The starting design is an antibody Fv that sits against the uncharacterized Escherichia coli protein YtiA, its heavy chain meeting a helix and its light chain lying across neighbouring loops.

Target: MKEFLFLFHSTVGVIQTRKALQAAGMTFRVSDIPRDLRGGCGLCIWLTCPPGEEIQWVIPGLTESIYCQQDGVWRCIAHYGVSPR

Starting design: VH: QVQLVQSGAEVKKPGASVKVSCKASGYTFTDVPIEWVRQAPRQGLEWMGEIDPDDGKTRLNQKFKDRVTMTRDTSTSTVYMELSSLRSEDTAVYYCARYDPLTGEDYWGQGTLVTVSS VL: DIVMTQTPLSLSVTPGQPASISCRSSQSVVDEFGKTWLYWYLHKPGQPPQLLIYEASKRASGVPDRFSGSGSGTDFTLKISRVEAEDVGVYYCMQGLYAPFTFGGGTKVEIK

Predicted structure:
Amino acid sequence: MKEFLFLFHSTVGVIQTRKALQAAGMTFRVSDIPRDLRGGCGLCIWLTCPPGEEIQWVIPGLTESIYCQQDGVWRCIAHYGVSPR
Amino acid sequence: QVQLVQSGAEVKKPGASVKVSCKASGYTFTDVPIEWVRQAPRQGLEWMGEIDPDDGKTRLNQKFKDRVTMTRDTSTSTVYMELSSLRSEDTAVYYCARYDPLTGEDYWGQGTLVTVSS
Amino acid sequence: DIVMTQTPLSLSVTPGQPASISCRSSQSVVDEFGKTWLYWYLHKPGQPPQLLIYEASKRASGVPDRFSGSGSGTDFTLKISRVEAEDVGVYYCMQGLYAPFTFGGGTKVEIK
């Protein structure tokens, strides 16, 4: 089990991902984006799941990136830089 | 029932500013970004930008550079679009809209005619 | 900016006959997940624009099934299987992948 940090292009991504995680009974929490991981103002989702299972929660156009933290170092798992409508 | 209600028509002189309001109801205001689209007489539709009402972050069409400002007031569920240094070509109907990319739900305000004339 | 080119500029259609509108984008509007960020709107005089199609082919809520969208990459088509009097207006395609989001120039549809 590992904790993964999800960033989003907008609040729509946070809301929709939270709804999907709740419906599936996943372990997660919503918080402000950590200060040592720079982003704009906004919310992020921390998901706890087995490594490799986190990618299934990506929503095209809404998920911006996924990080994990190992020994105090942020590691980018995925990045989806295009921010559509 | 989702509804976007805009402020009334305005007549302005060149060089002035206009501030159009868009009041949202029937959904959680902070859940979905609001965008602004305009249409000048005998012209097509033009996207001006959007605002995320949760944090106030905007994306603006660079065509408008520093002339456009978008703000929101969460206590009244209202977004504002302000266009400064008005020119005659800014005469248009200005729409606010709410689009949910996951569901395809699309709601528009009634439009606000802004006329810029000397 | 992505340029959206519509053809034809106008259509005059006998009621009950089909209509077809083409939209071409200056670059692909398909994201890395294969999702197509292409929309069709109908703008009637005195009303706000109405979304007809999203994701190139999905009908918006309440839109009759005589409207269908197709295409991929840069080439898209809106079809109306049987044009009715209420379908009169200007049709716009729009891309939503790369800001600034852009509309086509419009296709005016009128009844002959």
């Amino acid at each position: 089990m590992k904790e993964f940090l999800f960033l989003f292009h907008s609040t729509v991504g946070v809301i929709q991902t939270r709804k999907a995680l709740q419906a599936a009974g996943m372990t997660f929490r919503v918080s402000d984006i950590p200060r040592d991981l720079r982003g704009g103002c906004g919310l992020c989702i921390w998901l706890t799941c087995p490594p490799g299972e986190e990618i299934q929660w990506v929503i095209p156009g809404l998920t911006e990136s996924i990080y994990c933290q190992q020994d105090g170092v942020w590691r980018c798992i995925a990045h989806y830089g295009v921010s559509p409508r | 029932q989702v509804q976007l209600v805009q402020s009334g028509a305005e007549v302005k002189k060149p060089g002035a500013s206009v501030k159009v309001s868009c009041k949202a109801s029937g959904y959680t205001f902070t859940d979905v970004p609001i965008e602004w689209v305009r249409q000048a007489p005998r012209q097509g539709l033009e996207w001006m930008g959007e605002i995320d009402p949760d944090d106030g972050k905007t994306r603006l069409n660079q065509k408008f550079k520093d002339r456009v400002t978008m703000t929101r007031d969460t206590s009244t569920s209202t977004v504002y679009m302000e266009l400064s240094s008005l020119r005659s070509e800014d005469t248009a109907v200005y729409y606010c809209a709410r689009y949910d990319p996951l569901t395809g739900e699309d709601y528009w305000g009634q439009g606000t005619l802004v006329t810029v004339s000397s | 900016d992505i340029v959206m080119t519509q053809t034809p500029l106008s259509l005059s259609v006998t009621p009950g006959q089909p209509a077809s509108i083409s939209c071409r984008s200056s670059q692909s509007v398909v994201d890395e997940f294969g999702k197509t960020w292409l929309y069709w709107y109908l703008h009637k005089p005195g009303q706000p624009p109405q979304l007809l199609i999203y994701e190139a082919s999905k009908r918006a809520s309440g839109v009759p099934d005589r409207f269908s969208g197709s295409g991929s990459g840069t080439d898209f088509t809106l079809k109306i299987s049987r044009v009715e009097a209420e379908d009169v207006g200007v049709y716009y395609c729009m891309q939503g992948l790369y800001a600034p989001f852009t509309f086509g120039g419009g296709t005016k549809v009128e009844i002959k």

Every structure and effect here is a model's prediction, untested by experiment. Numbering is sequential along each chain, and binder residues are marked heavy or light.

The target's last residue, Arg85, reaches between the chains. It forms salt bridges with heavy Glu35 and Asp106, hydrogen-bonds to light Tyr41 and the light Gly96 backbone, and rests against heavy Tyr99 and light Tyr39, Met94 and Phe101. On one side, heavy loops touch target Thr11, Val12, Ile15 and Gln16. On the other, light Phe33 covers target Val58, Pro60 and Tyr80. Each mutant is made from the working design, the best so far, and compared with it.

Q: Real talk, is heavy E35W + light G96I bad news for binding?

A: Yes, predicted binding suffers badly. Heavy Glu35 and light Gly96 both hold target Arg85, and with them replaced the binder cannot be placed reliably. Lost charge and added bulk probably spoil that pocket, though neither swap is tested alone.

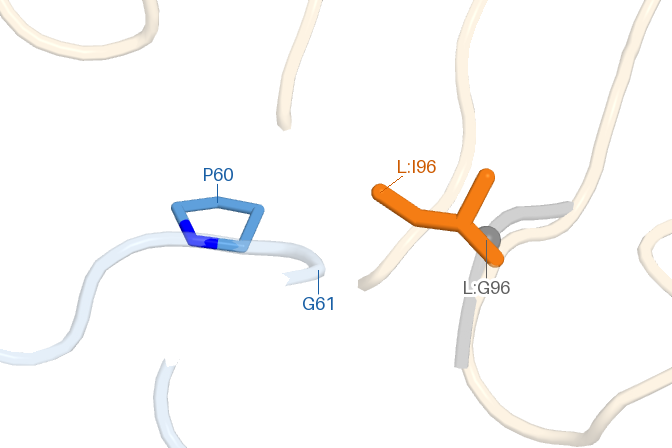
Light G96I near target Pro60 and Gly61, the old binder laid onto the new pose, with the old side chain gray, the new orange and target residues blue. Each close-up shows one of several predicted models, with close polar atoms joined by dashes; a bond that most other predictions lack is treated as absent in the text.

Q: Is heavy D31E + light E32N going to bind the target worse?

A: Yes, worse, the model says. Heavy Asp31 rests on target Ile15, while light Glu32 grazes target His79 and Tyr80. The mutant's pose is uncertain, so contacts cannot explain the cost of these mild swaps.

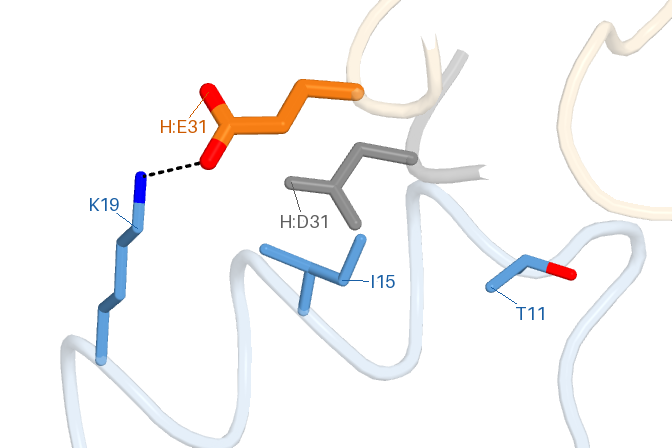
Heavy D31E with target Thr11, Ile15 and Lys19.

Q: Is the interaction likely to be reinforced by heavy P33V + light Y98E?

A: No, it is predicted to be undermined. Heavy Pro33 lies against target Val12 and light Tyr98 against target Val82, but the mutant has no dependable pose. A charge beside nonpolar Val82 may be unwelcome, though this pair cannot settle the blame.

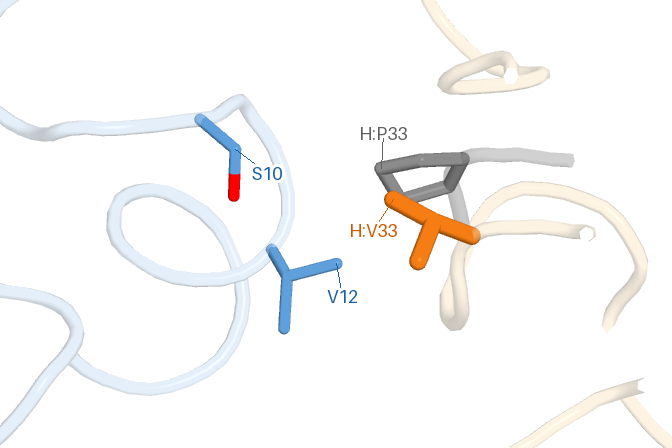
Heavy P33V with target Ser10 and Val12.

Q: How does heavy D55N compare with the working design?

A: It probably outperforms it, slightly. Heavy Asp55 only brushes target Gly42, and asparagine makes no lasting contact, so no new bond explains the gain. Shedding a charge in an acidic loop may help. The swap is carried forward.

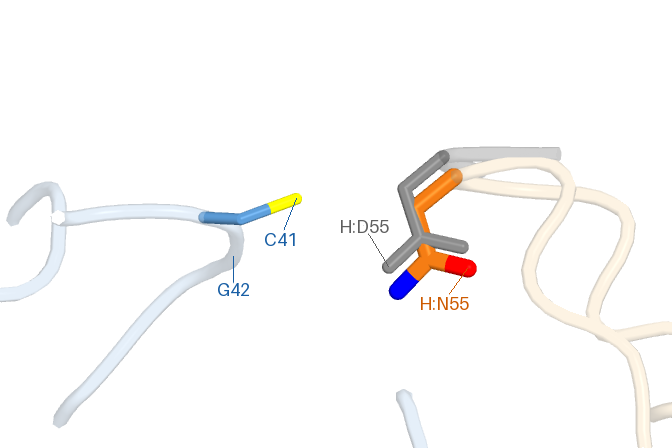
Heavy D55N with target Cys41 and Gly42.

Q: Does the heavy R59T mutant lose affinity?

A: Yes, predicted affinity is lost. Heavy Arg59 hydrogen-bonds to target Ser83 and to the backbone of Ser83 and Pro84. Threonine, presumably too short, keeps none of this, and a new bond from heavy Lys57 to the target His9 backbone does not compensate.

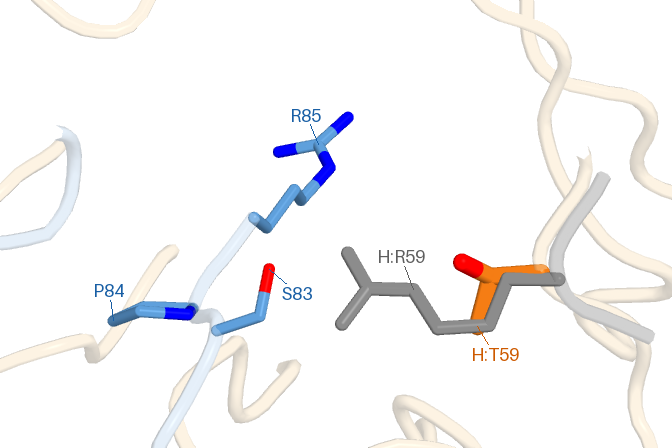
Heavy R59T with target Ser83, Pro84 and Arg85.

Q: Is heavy V32Y + D54G bad news for binding?

A: No, good news: predicted binding rises sharply. Heavy Tyr32 settles against target Val12, which valine hardly reached. Heavy Gly54 gives up aspartate's hydrogen bond and packing with target Thr11, and heavy Asp106 loses its salt bridge to target Arg85. Better packing or a freer, less acidic loop may outweigh those losses. Both swaps join the working design.

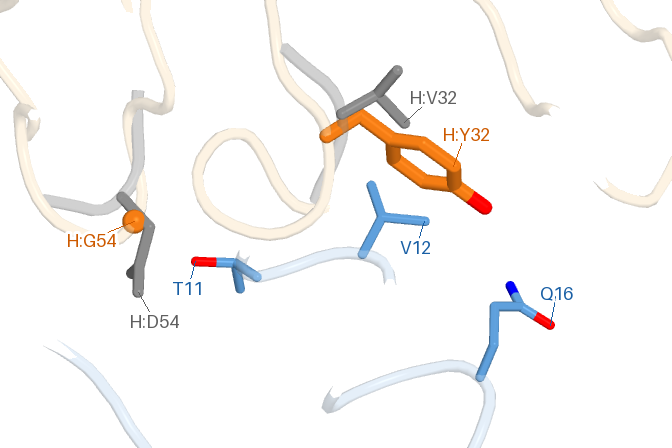
Heavy V32Y + D54G with target Thr11, Val12 and Gln16.

Q: Will heavy G54Y + R59Y bind the target worse?

A: Yes, it is expected to. Heavy Tyr54 gains packing against target Thr11, Gly42 and Leu43, and further contacts appear elsewhere. But heavy Tyr59 bonds to the target His9 backbone, abandoning arginine's hold on Ser83 and Pro84. As with threonine, losing that hold may be the cost.

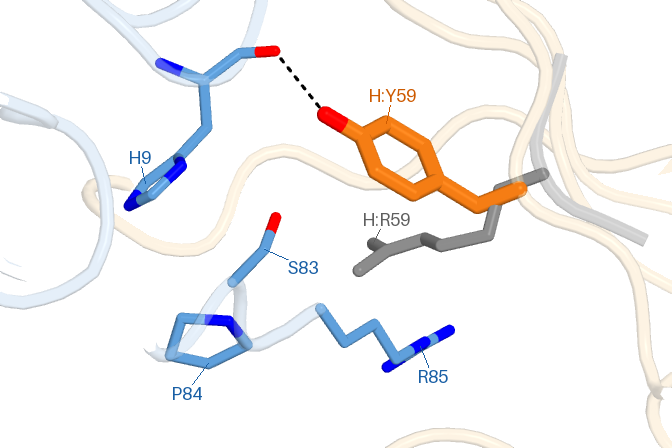
Heavy R59Y with target His9, Ser83, Pro84 and Arg85.

Q: Is heavy D31W likely to reinforce the interaction?

A: No, the prediction leaves it about as is. Tryptophan lies on target Ile15 as aspartate did, but the backbone hydrogen bond to target Val12 goes. Heavy Pro101 gains contact with target Leu62, while heavy Lys57 nears the like-charged target Arg38. These changes may cancel, and heavy Asp31 stays.

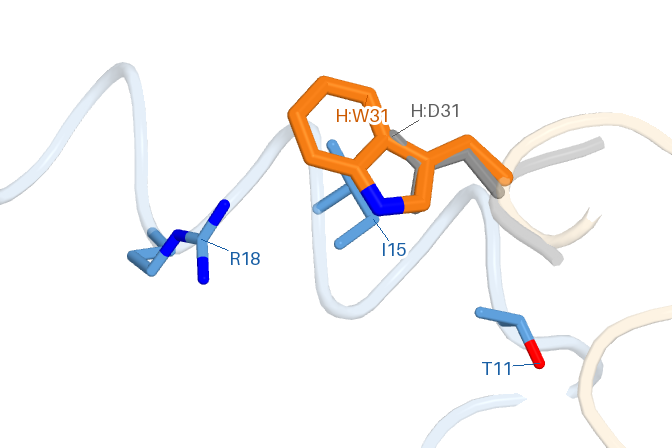
Heavy D31W with target Thr11, Ile15 and Arg18.

Q: How does light Y39K fare against the working design?

A: It probably underperforms it by a wide margin. Tyrosine's packing against target Arg85 gives way to a hydrogen bond to its backbone. Arg85 gains a salt bridge with heavy Glu50, but loses its bonds to heavy Glu35 and light Tyr41 and ends up near heavy Arg59. Extra positive charge seems to disorganize a pocket that holds a cation.

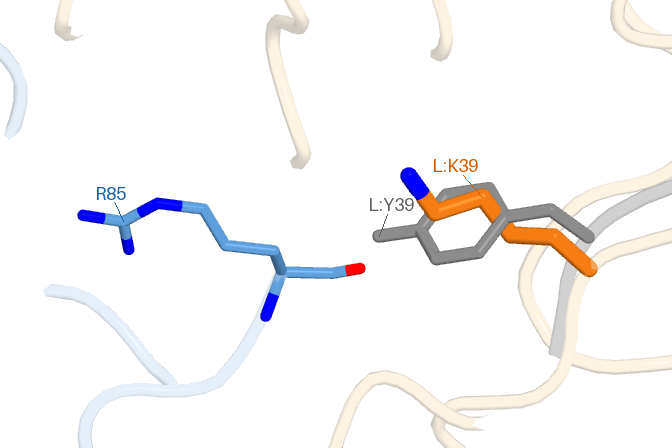
Light Y39K with target Arg85.

Q: Does heavy Y32D + L102Y lose affinity?

A: Yes, a large loss is predicted. Heavy Tyr32 covers target Val12, and heavy Leu102 fits against target Gln16 and Leu62. No trustworthy pose remains after the swaps. A charge beside valine, an oversized ring in leucine's place, or both could be responsible.

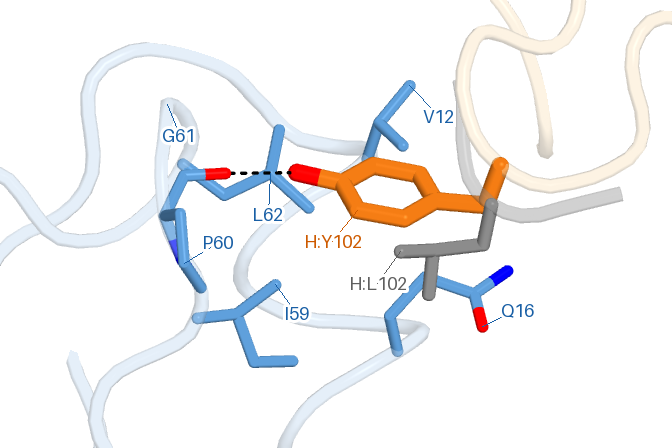
Heavy L102Y with target Val12, Gln16 and Ile59 through Leu62.

Q: Real talk, is heavy D100L + light W37I bad news?

A: Yes, modelled binding suffers greatly. Heavy Asp100 only skims target Gln16, whereas light Trp37 spans target Gly61 and Pro84. The model cannot settle on a placement for the mutant, so it is unclear whether the lost ring or a disturbed heavy CDR3 matters more.

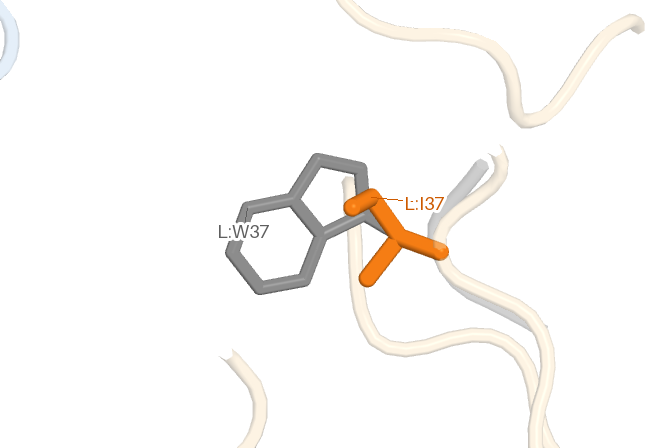
Light W37I, the old binder laid onto the new pose, with no target residue close enough to draw.

Q: Is heavy P33V + light W37K going to bind worse?

A: No, it is predicted to bind better. Light Lys37 keeps contact with target Pro84 but not Gly61, and heavy Val33 and Tyr32 now only graze target Val12. Heavy Arg59 also loosens its hold. In return, heavy Asp52 packs against target Thr11 and light Lys35 against target Pro60, which suggests a small, favorable reseating. Both swaps are kept. Since heavy Val33 is acceptable here, suspicion for its earlier setback shifts toward light Y98E.

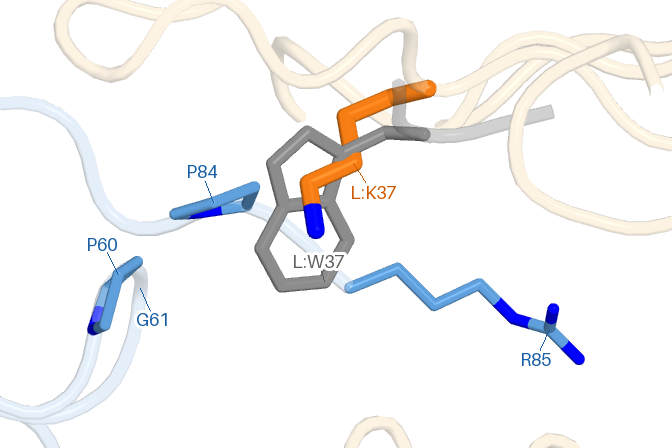
Light W37K with target Pro60, Gly61, Pro84 and Arg85.

Q: Is the interaction likely to be reinforced by light A56G?

A: No, it is expected to stay much the same. Neither residue holds the target, and the minor packing shifts elsewhere appear to balance. The swap is not kept.

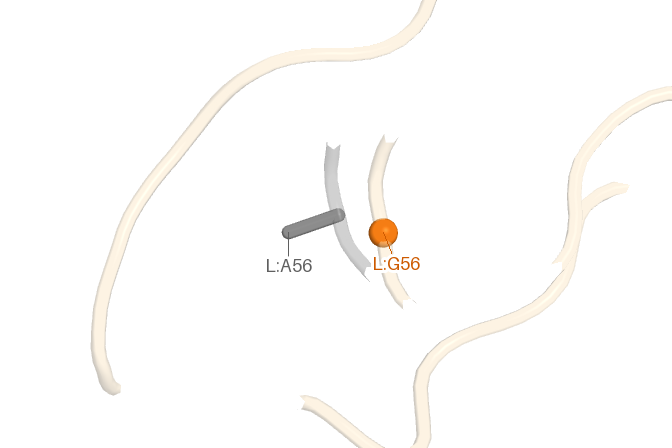
Light A56G, with no target residue near enough to show.

Q: How does heavy L102M + light L97V measure up?

A: It probably matches the working design. Heavy Met102 keeps target Gln16 and Leu62 and adds Ile59, while the shorter light Val97 slackens on target Val82. Light Glu32 picks up Val82 and the target Gly81 backbone, perhaps compensating. Both leucines stay.

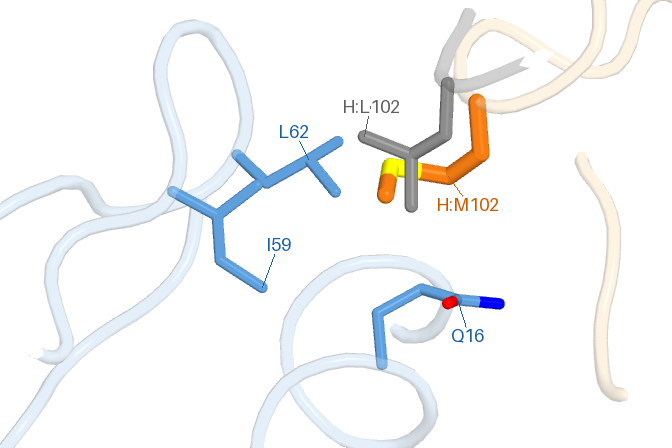
Heavy L102M with target Gln16, Ile59 and Leu62.

Q: Does light F101M lose affinity for the target?

A: Yes, computed affinity falls steeply. Light Phe101 supports target Pro84 and Arg85, and with methionine no convincing pose emerges. A flexible chain apparently cannot replace the flat, rigid ring, even though both are hydrophobic.

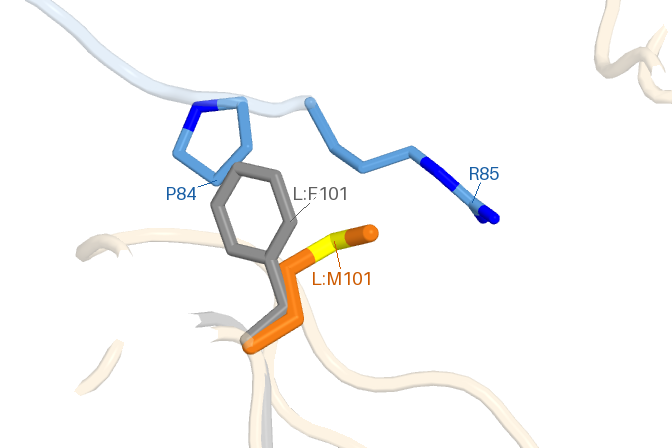
Light F101M with target Pro84 and Arg85, the old binder laid onto the new pose.

Q: Is light K37W bad news for binding?

A: No, the prediction is neutral news. Restored tryptophan touches target Gly61 and Arg85 as well as Pro84, while light Lys35 and Glu32 lose their packing on target Pro60 and Tyr80. This mutant retains heavy P33V without its partner swap, so valine probably supplied most of their joint gain. Light Lys37 stays.

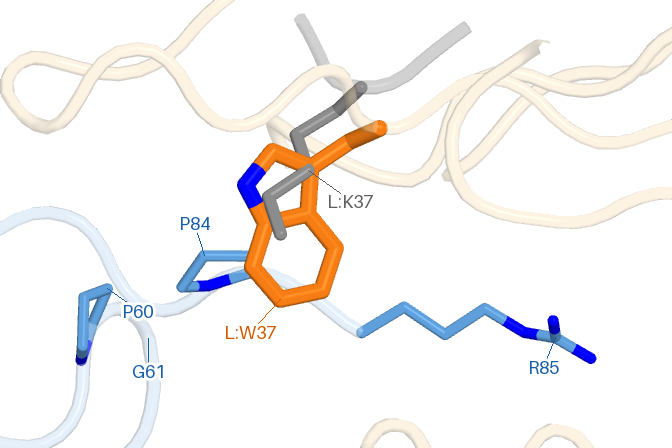
Light K37W with target Pro60, Gly61, Pro84 and Arg85.

Q: Is heavy Y32V going to bind the target worse?

A: No, about equally in the model. Either residue now makes only glancing contact with target Val12. That points to heavy D54G as the source of the earlier large gain, although tyrosine may have mattered more beside heavy Pro33. The working design is unchanged.

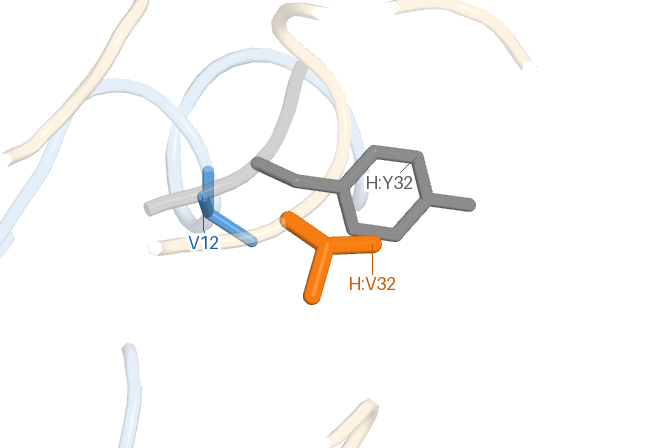
Heavy Y32V with target Val12.

The best design overall carries heavy V32Y + P33V + D54G + D55N and light W37K. It has a confidently modelled interface and is predicted to bind far better than the start.

Final design: VH: QVQLVQSGAEVKKPGASVKVSCKASGYTFTDYVIEWVRQAPRQGLEWMGEIDPGNGKTRLNQKFKDRVTMTRDTSTSTVYMELSSLRSEDTAVYYCARYDPLTGEDYWGQGTLVTVSS VL: DIVMTQTPLSLSVTPGQPASISCRSSQSVVDEFGKTKLYWYLHKPGQPPQLLIYEASKRASGVPDRFSGSGSGTDFTLKISRVEAEDVGVYYCMQGLYAPFTFGGGTKVEIK

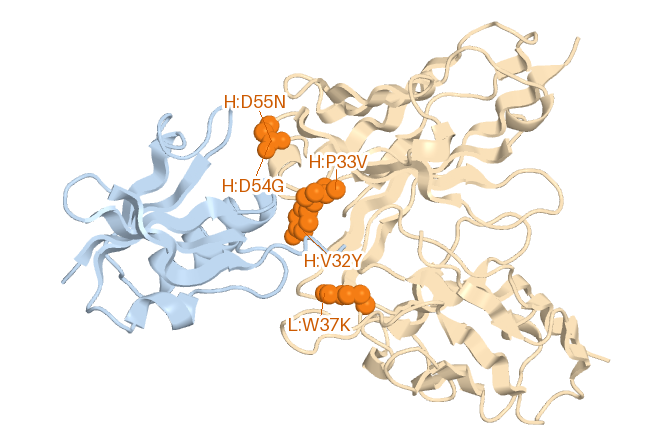
The whole final complex, target pale blue and binder pale orange, with side chains that differ from the start as orange spheres.

So what does YtiA want from a binder? The predictions favor an acidic, aromatic pocket for target Arg85: a carboxylate at heavy 35, rings at heavy 99 and light 39, 41 and 101, and glycine at light 96. They favor a long hydrogen-bond donor, heavy Arg59, reaching target Ser83. Around this core, heavy Asp52 bonds to target Thr11, light Phe33, Leu97 and Tyr98 cover nonpolar patches, and leucine or methionine suits heavy 102.

Near the start of the target helix, they favor valine at heavy 33 and small, neutral residues at heavy 54 and 55, while heavy 31 and 32 and light 37 allow some variety. They argue against adding positive charge or bulk inside the Arg85 pocket, replacing light Phe101 or heavy Arg59, and, less certainly, placing acids against target Val12 or Val82.